Side-chain swaps in a nanobody modelled against a cyclophilin-like protein

The target was a bacterial cyclophilin-like domain-containing protein: MIVTVNGHDLELELADNRSAQALVDLVGTEGLTLTMEDYGGFEKVGLLPQRLHADDEQITTGPGDVILYQGDKLAIYDGTNSWSFTRLGRITGVGEQELRQVLGPGDISATLRRSGTEG

The starting binder was a nanobody of 114 residues: QVQLVETGGGLVQPGGSLRLSCTASGFTLRGPITTWYRQAPGKQRELVAVIGGLDDRTNYTDSVRGRFTISRDNTKNMVYLQMNSLKPEDTAVYYCNVYHTESWGQGTQVTVSS

Predicted starting complex, target first:
Amino acid sequence: MIVTVNGHDLELELADNRSAQALVDLVGTEGLTLTMEDYGGFEKVGLLPQRLHADDEQITTGPGDVILYQGDKLAIYDGTNSWSFTRLGRITGVGEQELRQVLGPGDISATLRRSGTEG
Amino acid sequence: QVQLVETGGGLVQPGGSLRLSCTASGFTLRGPITTWYRQAPGKQRELVAVIGGLDDRTNYTDSVRGRFTISRDNTKNMVYLQMNSLKPEDTAVYYCNVYHTESWGQGTQVTVSS
């Protein structure tokens, strides 16, 4: 899956679970754009247009982790947090400093789309 | 269940200092992001300072940067807000919170007045 933030395409390697599959289905062939709020410089969090299946467990995040919070929020992490989440995947192919620069300060708009389906 | 208690508030003159403390019972503050908020009368609650879970990375709202320092003491399970060079506009009830939890303590009043 591809996540586009601030003009940069980032690869999201999806977890092998029902919740990640539900995200793929929600994104569909048309894609999904979210407004995401910055939380203290540690994560960007956006409300999904519908609730997804969640299997919450205690998770410690790191930069690049993408999680489902409370079934209806998607978060992209740029820091460490230990909380009850469902794992959706991880942004790959970039280092931590590059990721932080791409995400930048403040709120963002993120567009999610399926890999190889952009055509 | 998370229970948070804020202490350390008081009346102080402009330019003064206070240290606020956040304690939790039945819950460790080492893992989750912990945030200090404040709410002045008639205003919305605003983020002041944040400290990361395991990496101790910090961030601040611009109006307090350089004057306030958030820190964590894992041996005492406490998070602090050191407030220096206090100004009248810092007057508010201060709350600590753990990652978007709906559980709020009663807060601690900080009043900066000559």
């Amino acid at each position: 899956m591809i996540v586009t933030v601030n003009g940069h395409d980032l690869e999201l390697e999806l977890a092998d679970n029902r919740s990640a599959q539900a995200l793929v289905d929600l994104v569909g062939t048309e894609g999904l754009t979210l407004t995401m709020e910055d939380y203290g410089g540690f994560e960007k969090v956006g409300l999904l247009p519908q609730r997804l299946h969640a299997d919450d467990e205690q998770i410690t995040t790191g930069p690049g982790d993408v999680i489902l919070y409370q079934g209806d929020k998607l978060a992209i992490y740029d820091g460490t947090n230990s909380w009850s989440f469902t794992r959706l995947g991880r942004i790959t192919g970039v280092g931590e400093q590059e990721l932080r620069q791409v995400l930048g300060p403040g709120d963002i708009s993120a567009t999610l789309r399926r890999s190889g389906t952009e055509g | 269940q998370v229970q948070l208690v804020e202490t350390g508030g008081g009346l102080v003159q402009p330019g003064g200092s206070l240290r606020l403390s956040c304690t939790a019972s039945g819950f460790t503050l080492r893992g989750p992001i912990t945030t200090w908020y404040r709410q002045a009368p008639g205003k919305q609650r605003e983020l002041v300072a944040v400290i990361g879970g395991l990496d101790d990375r910090t961030n601040y709202t611009d109006s307090v940067r350089g004057r306030f320092t958030i820190s964590r003491d894992n041996t005492k399970n406490m998070v602090y807000l050191q407030m220096n060079s206090l100004k009248p506009e810092d007057t508010a009830v201060y709350y600590c919170n753990v990652y978007h939890t709906e559980s709020w303590g009663q807060g601690t009043q900080v009043t900066v007045s000559s």

The site combined target strands bearing Y39, F42, E43, Y69, Y77, S82, W83 and F85 with loops at G40–G41 and D78–N81, and a helix contributed R100. The binder approached it with all three of its complementarity-determining loops, CDR1, CDR2 and CDR3. Numbering is sequential along each chain and follows no antibody scheme. All structures and binding changes described here were computed, and none was observed experimentally. Each mutant was compared with the best design up to that point, called the working design.

1. With I to Q at position 33, in CDR1, the predicted interface became far weaker. Isoleucine had rested against target Y39, F42 and N81, and hydrogen-bonded to N81 through its backbone. The mutant could not be placed with confidence, suggesting that a polar amide was a poor substitute between these aromatic rings.

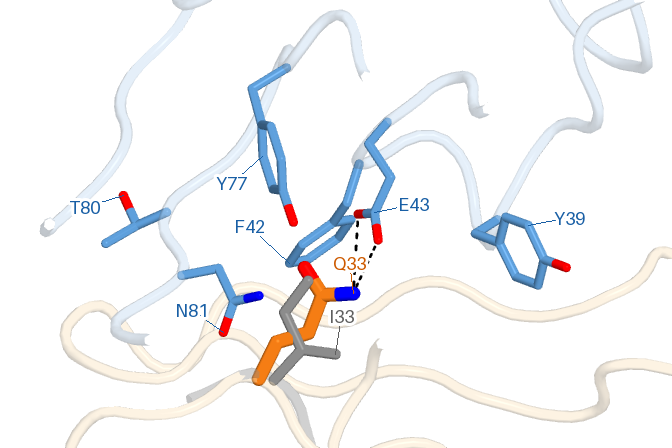
I to Q at binder position 33 near target Y39, F42 and N81, with the old side chain gray, the new one orange and target residues blue. Only one of the repeated predictions is pictured each time, with dashes for its possible hydrogen bonds; the text follows the consensus of the predictions, so the two can differ.

2. According to the model, combining P to L at position 32, G to R at 52 and L to V at 54 likely diminished binding greatly. Binder P32 had lain against target W83, while in CDR2, G52 had grazed target F42 and T80, and L54 had leaned on T80. No reliable pose emerged. Arginine may have crowded the space left by glycine, but no swap was tested alone here.

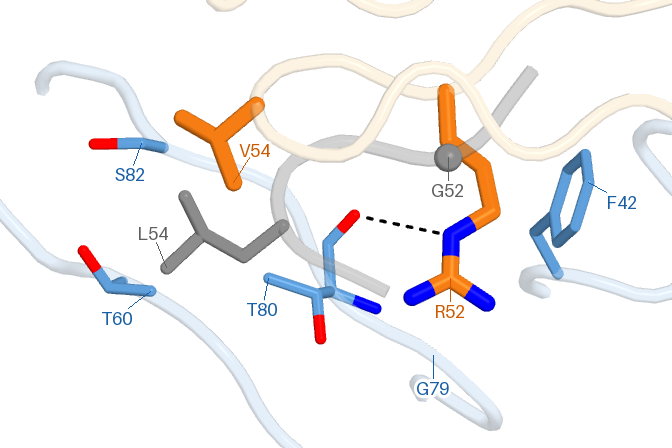
G to R at binder position 52 and L to V at 54, near target F42, G79 and T80.

3. When the binder carried H to N at position 100, in CDR3, its predicted affinity held steady, and the swap was not kept. Histidine had contacted target Y39 and Y69 and hydrogen-bonded to E43, whereas asparagine only brushed the tyrosines. A new hydrogen bond from binder framework residue Y37 to target Y39 may have offset the loss.

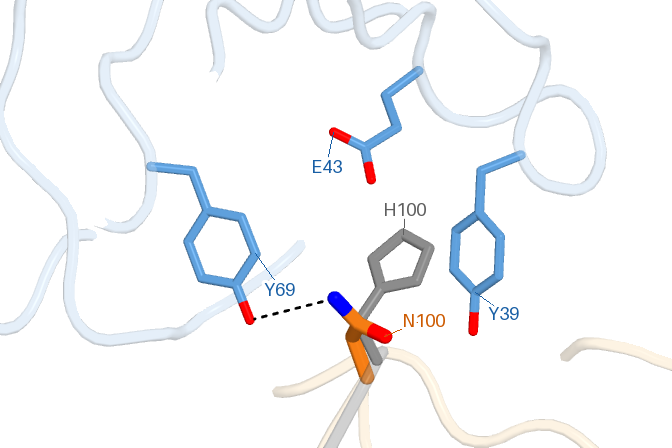
H to N at binder position 100, near target Y39, E43 and Y69.

4. Computationally, the mutant with T to V at position 35, R to Y at 57 and Y to S at 99 bound less favorably than the working design. Valine, lacking a hydroxyl, lost the hydrogen bond to target Y39. Tyrosine 57 stayed against target F42 but bonded to the backbone of G40 instead of G41 and D78. Serine 99 reached target Y69, N81 and W83, yet gave up much of the tyrosine's aromatic packing and its bonds to E43 and Y77. Binder D55 also lost its bond to target T80. Any of these changes could have contributed.

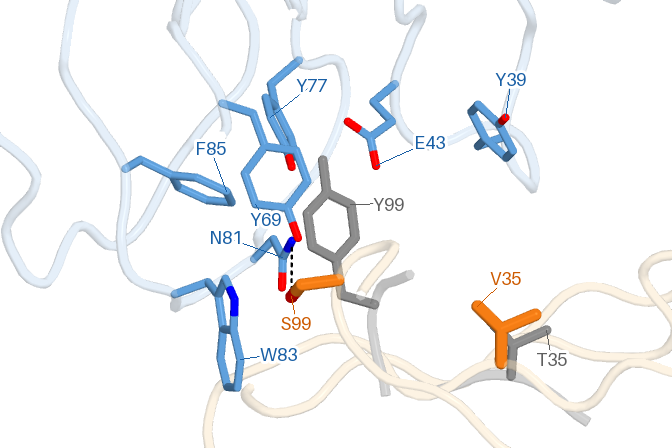
Y to S at binder position 99 and T to V at 35, near target Y39, E43, Y69, N81 and W83.

5. Under L to I at position 54, the modelled interface was neither stronger nor weaker, and leucine was retained. Packing against target T80 gave way to a backbone hydrogen bond with the same residue, suggesting that the exact shape of this side chain mattered little.

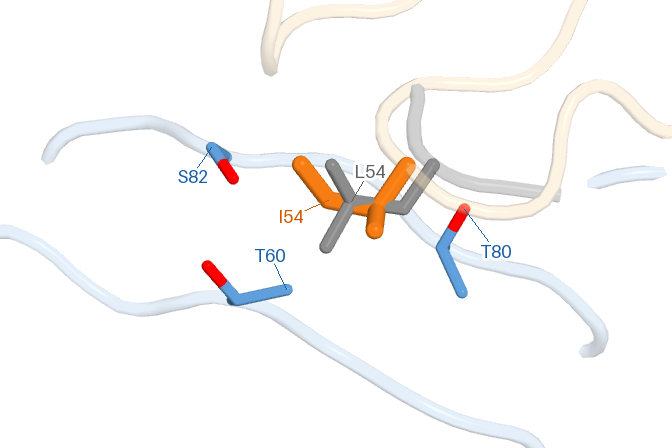
L to I at binder position 54, near target T60, T80 and S82.

6. The model indicated that G to E at position 52 likely reduced binding. Glutamate made more contact than glycine had, lying against target F42, G79 and T80 and bonding to the T80 backbone. However, binder D55 lost its hydrogen bond to target T80, and binder R57 its bond to the G41 backbone. Filling this space apparently disturbed the neighboring CDR2 residues.

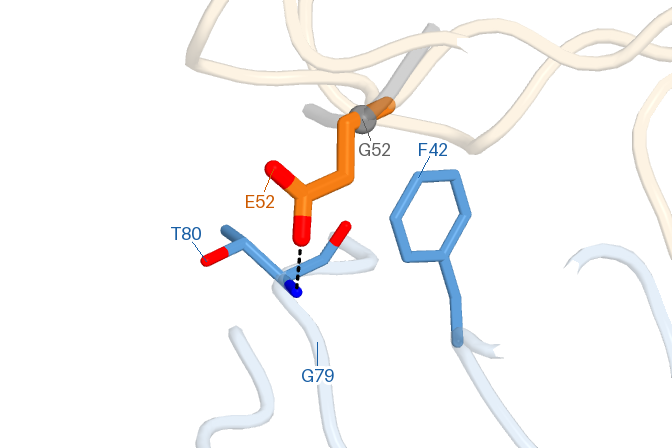
G to E at binder position 52, near target F42, G79 and T80.

7. With R to V at position 57, the expected affinity was about the same, so arginine stayed. Valine preserved the packing on target F42 but could not bond to the backbone of G41 and D78. It also removed a positive charge close to target R100, so lost bonds and relieved repulsion may have balanced.

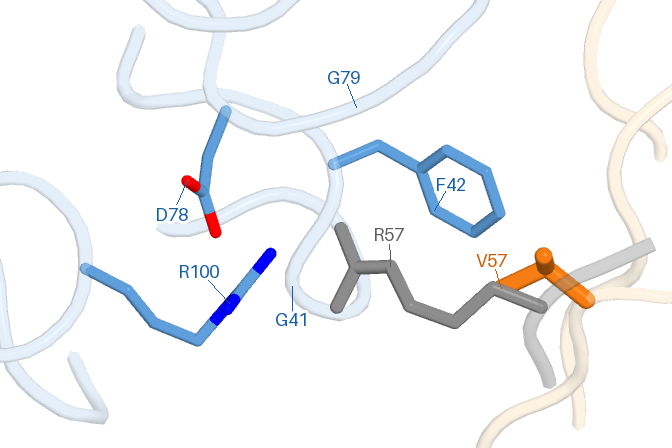
R to V at binder position 57, near target G41, F42, D78 and R100.

8. In the calculations, the mutant with F to L at position 27, V to P at 50 and R to K at 57 bound comparably to the working design, and was set aside. Leucine still met target W83, and proline still met G40 and F42. Lysine kept arginine's contacts and added a salt bridge to target D78, though it too lay near R100. Binder Y37, L47 and T101 also gained contacts, so a busier interface was not necessarily a better one.

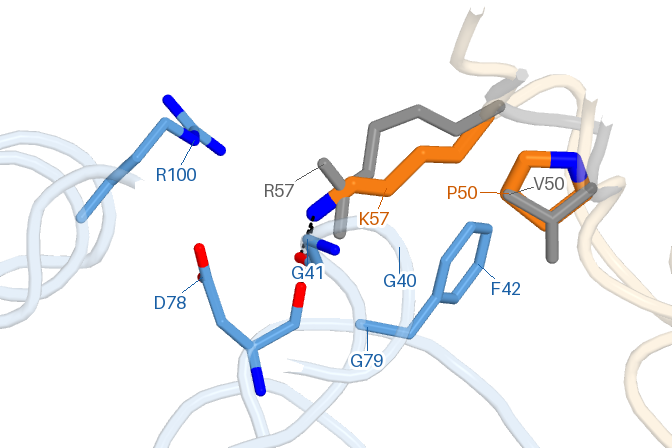
R to K at binder position 57 and V to P at 50, near target G40, F42, D78 and R100.

9. Under Y to W at position 99, the computed interface weakened sharply. Tyrosine had nestled among target Y39, E43, Y69, N81, W83 and F85, hydrogen-bonding to E43 and Y77. Tryptophan kept only the contacts with Y39 and E43. Its broad, rigid ring system probably could not fit where the tyrosine had.

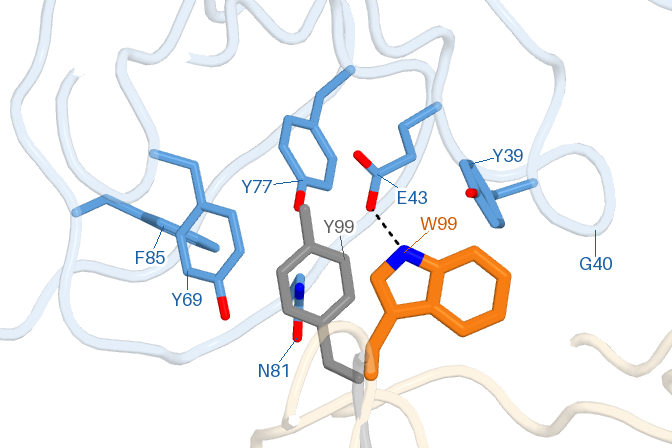
Y to W at binder position 99, near target Y39, E43, Y69, Y77 and F85.

10. By the model's account, I to R at position 33 likely impaired binding severely. As with glutamine, no dependable pose was found. Both replacements were longer and more polar than isoleucine, which pointed to a preference for a compact hydrophobic group beside target F42 and N81.

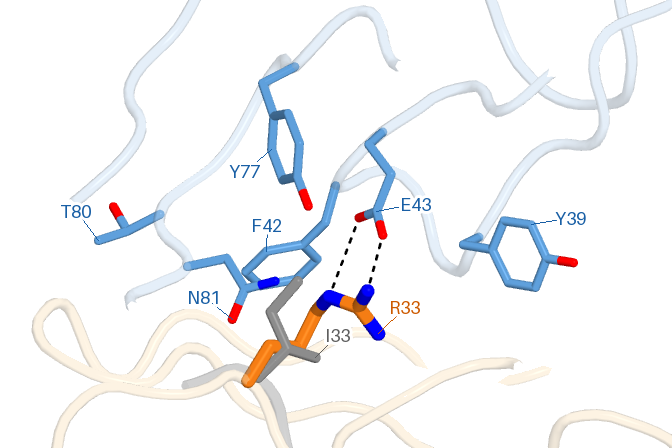
I to R at binder position 33, near target Y39, F42 and N81.

11. When the binder carried N to Y at position 59, V to Y at 98 and H to W at 100, its predicted affinity fell steeply. The original residues had respectively bonded to the target G40 backbone, touched W83, and engaged Y39, E43 and Y69. The mutant's placement was uncertain. Three enlargements together may have overfilled the interface, although their effects could not be separated.

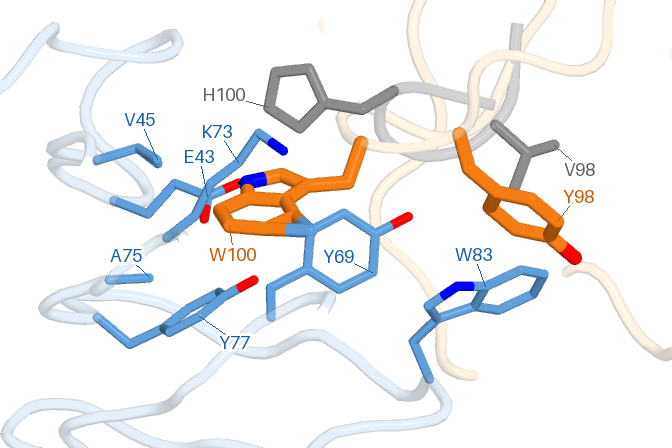
H to W at binder position 100 and V to Y at 98, near target E43, Y69 and W83.

12. Computationally, the mutant with V to L at position 50, L to G at 54 and Y to R at 99 bound more favorably, and it became the working design. Leucine extended to target Y39 while keeping G40 and F42, and glycine relinquished most contact with T80. Arginine abandoned much of the tyrosine's packing but lay along target Y39 and formed a salt bridge with E43. Binder H100 shifted away from target Y39 and E43 toward N81 and W83, partly replacing the tyrosine, while binder Y37 bonded to target Y39. Charge pairing and fuller packing were both plausible contributors, but neither was isolated.

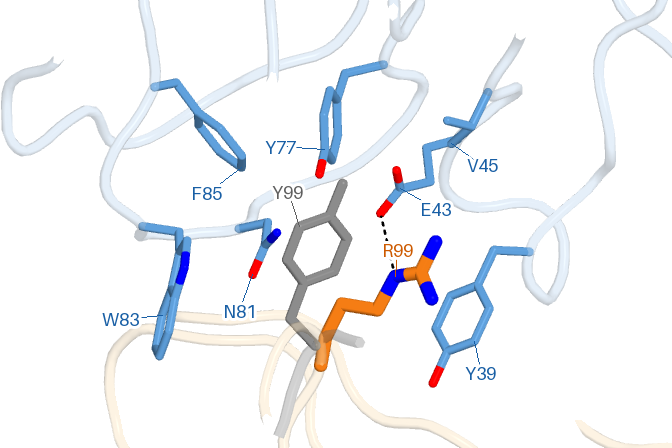
Y to R at binder position 99, near target Y39, E43, N81 and W83.

13. With G to L at position 53, the interface was predicted to be much weaker. Glycine had formed a backbone-to-backbone hydrogen bond with target T80. Leucine merely pressed against that residue, and the bond from binder D55 to T80 disappeared as well. A side chain here probably prevented the close approach of the two loops.

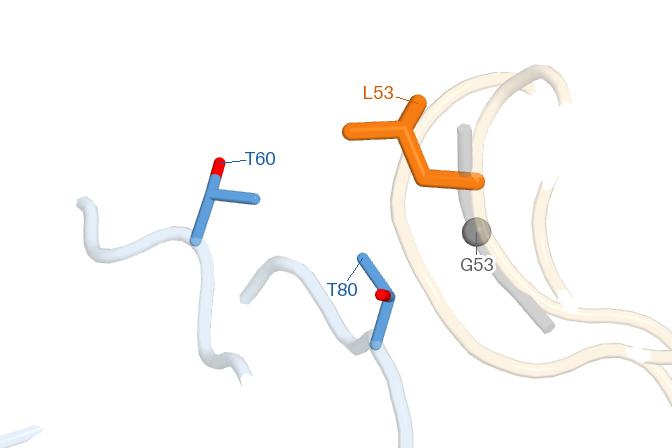
G to L at binder position 53, near target T60 and T80.

14. The model suggested that G to S at position 53, N to E at 59 and V to D at 98 together likely diminished binding greatly. No trustworthy pose was obtained. Binder G53 and N59 had bonded to the backbone of target T80 and G40 respectively, whereas V98 had no stable target contact in the working design. The result was consistent with a need for glycine at 53, but the two added acids could equally have been responsible.

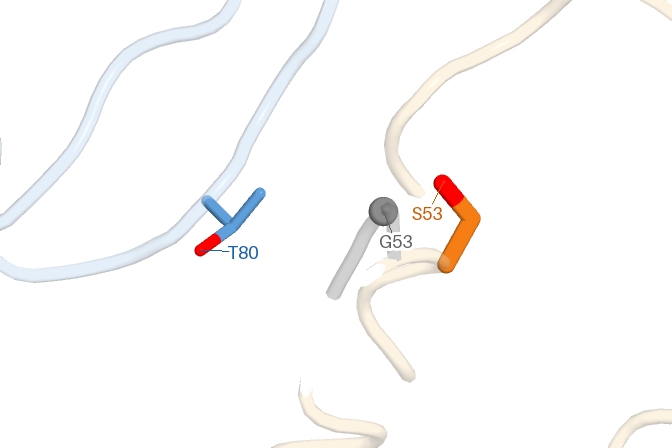
G to S at binder position 53 near target T80, with the mutant overlaid on the earlier design's pose.

15. When the binder carried H to Y at position 100, its predicted affinity rose, and the swap was carried forward. Tyrosine kept histidine's packing against target Y69, W83 and F85, added packing on E43, and hydrogen-bonded to E43 in place of N81. The larger ring seemed to suit this aromatic patch with its acidic edge, even though binder I33 lost touch with target Y39.

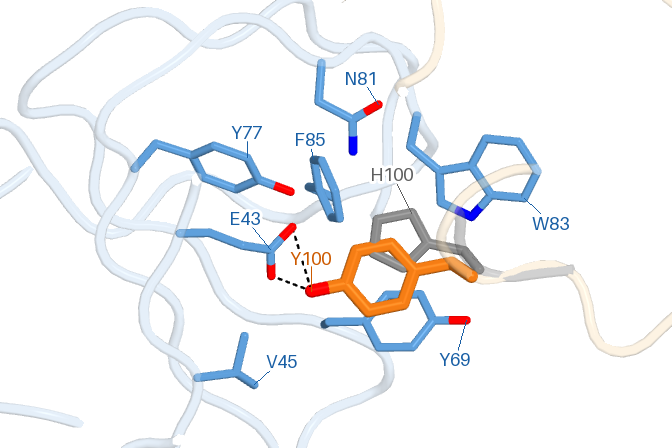
H to Y at binder position 100, near target E43, Y69, W83 and F85.

16. In the computed comparison, the mutant with F to I at position 27, in CDR1, bound more favorably than the working design and replaced it. Both side chains rested on target W83, so the contacts did not explain the gain, though they showed that no aromatic ring was required here.

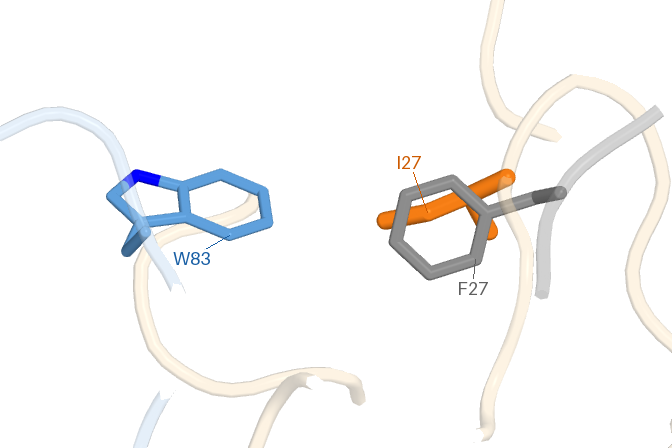
F to I at binder position 27, beside target W83.

The best design thus carried I27, L50, G54, R99 and Y100. It was predicted to bind far better than the starting nanobody, with a confidently modelled interface.

Its sequence was: QVQLVETGGGLVQPGGSLRLSCTASGITLRGPITTWYRQAPGKQRELVALIGGGDDRTNYTDSVRGRFTISRDNTKNMVYLQMNSLKPEDTAVYYCNVRYTESWGQGTQVTVSS

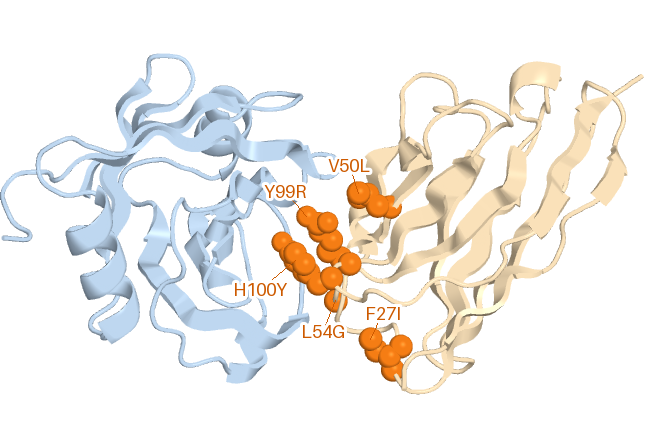
The final complex, with the target pale blue, the binder pale orange and the side chains that differ from the start as orange spheres.

Overall, the predictions favored compact hydrophobic side chains at binder position 33, against target F42 and N81, and at 27, against W83. They favored tyrosine at 100, among target Y69, W83 and F85, alongside an arginine at 99 paired with E43. Target Y39 was held by hydrogen bonds from binder T35 and Y37 and by packing from L47 and L50, although the merits of L50 and R99 were seen only in combination with G54. Beside target T80, the predictions favored glycine at binder positions 52 and 53, and every modelled pose that lost the bond from binder D55 to T80 fared worse. Positions 54 and 57 were more tolerant. The changes to avoid, on this computed evidence, were long polar residues at 33, added bulk at 52 or 53, and tryptophan at 99.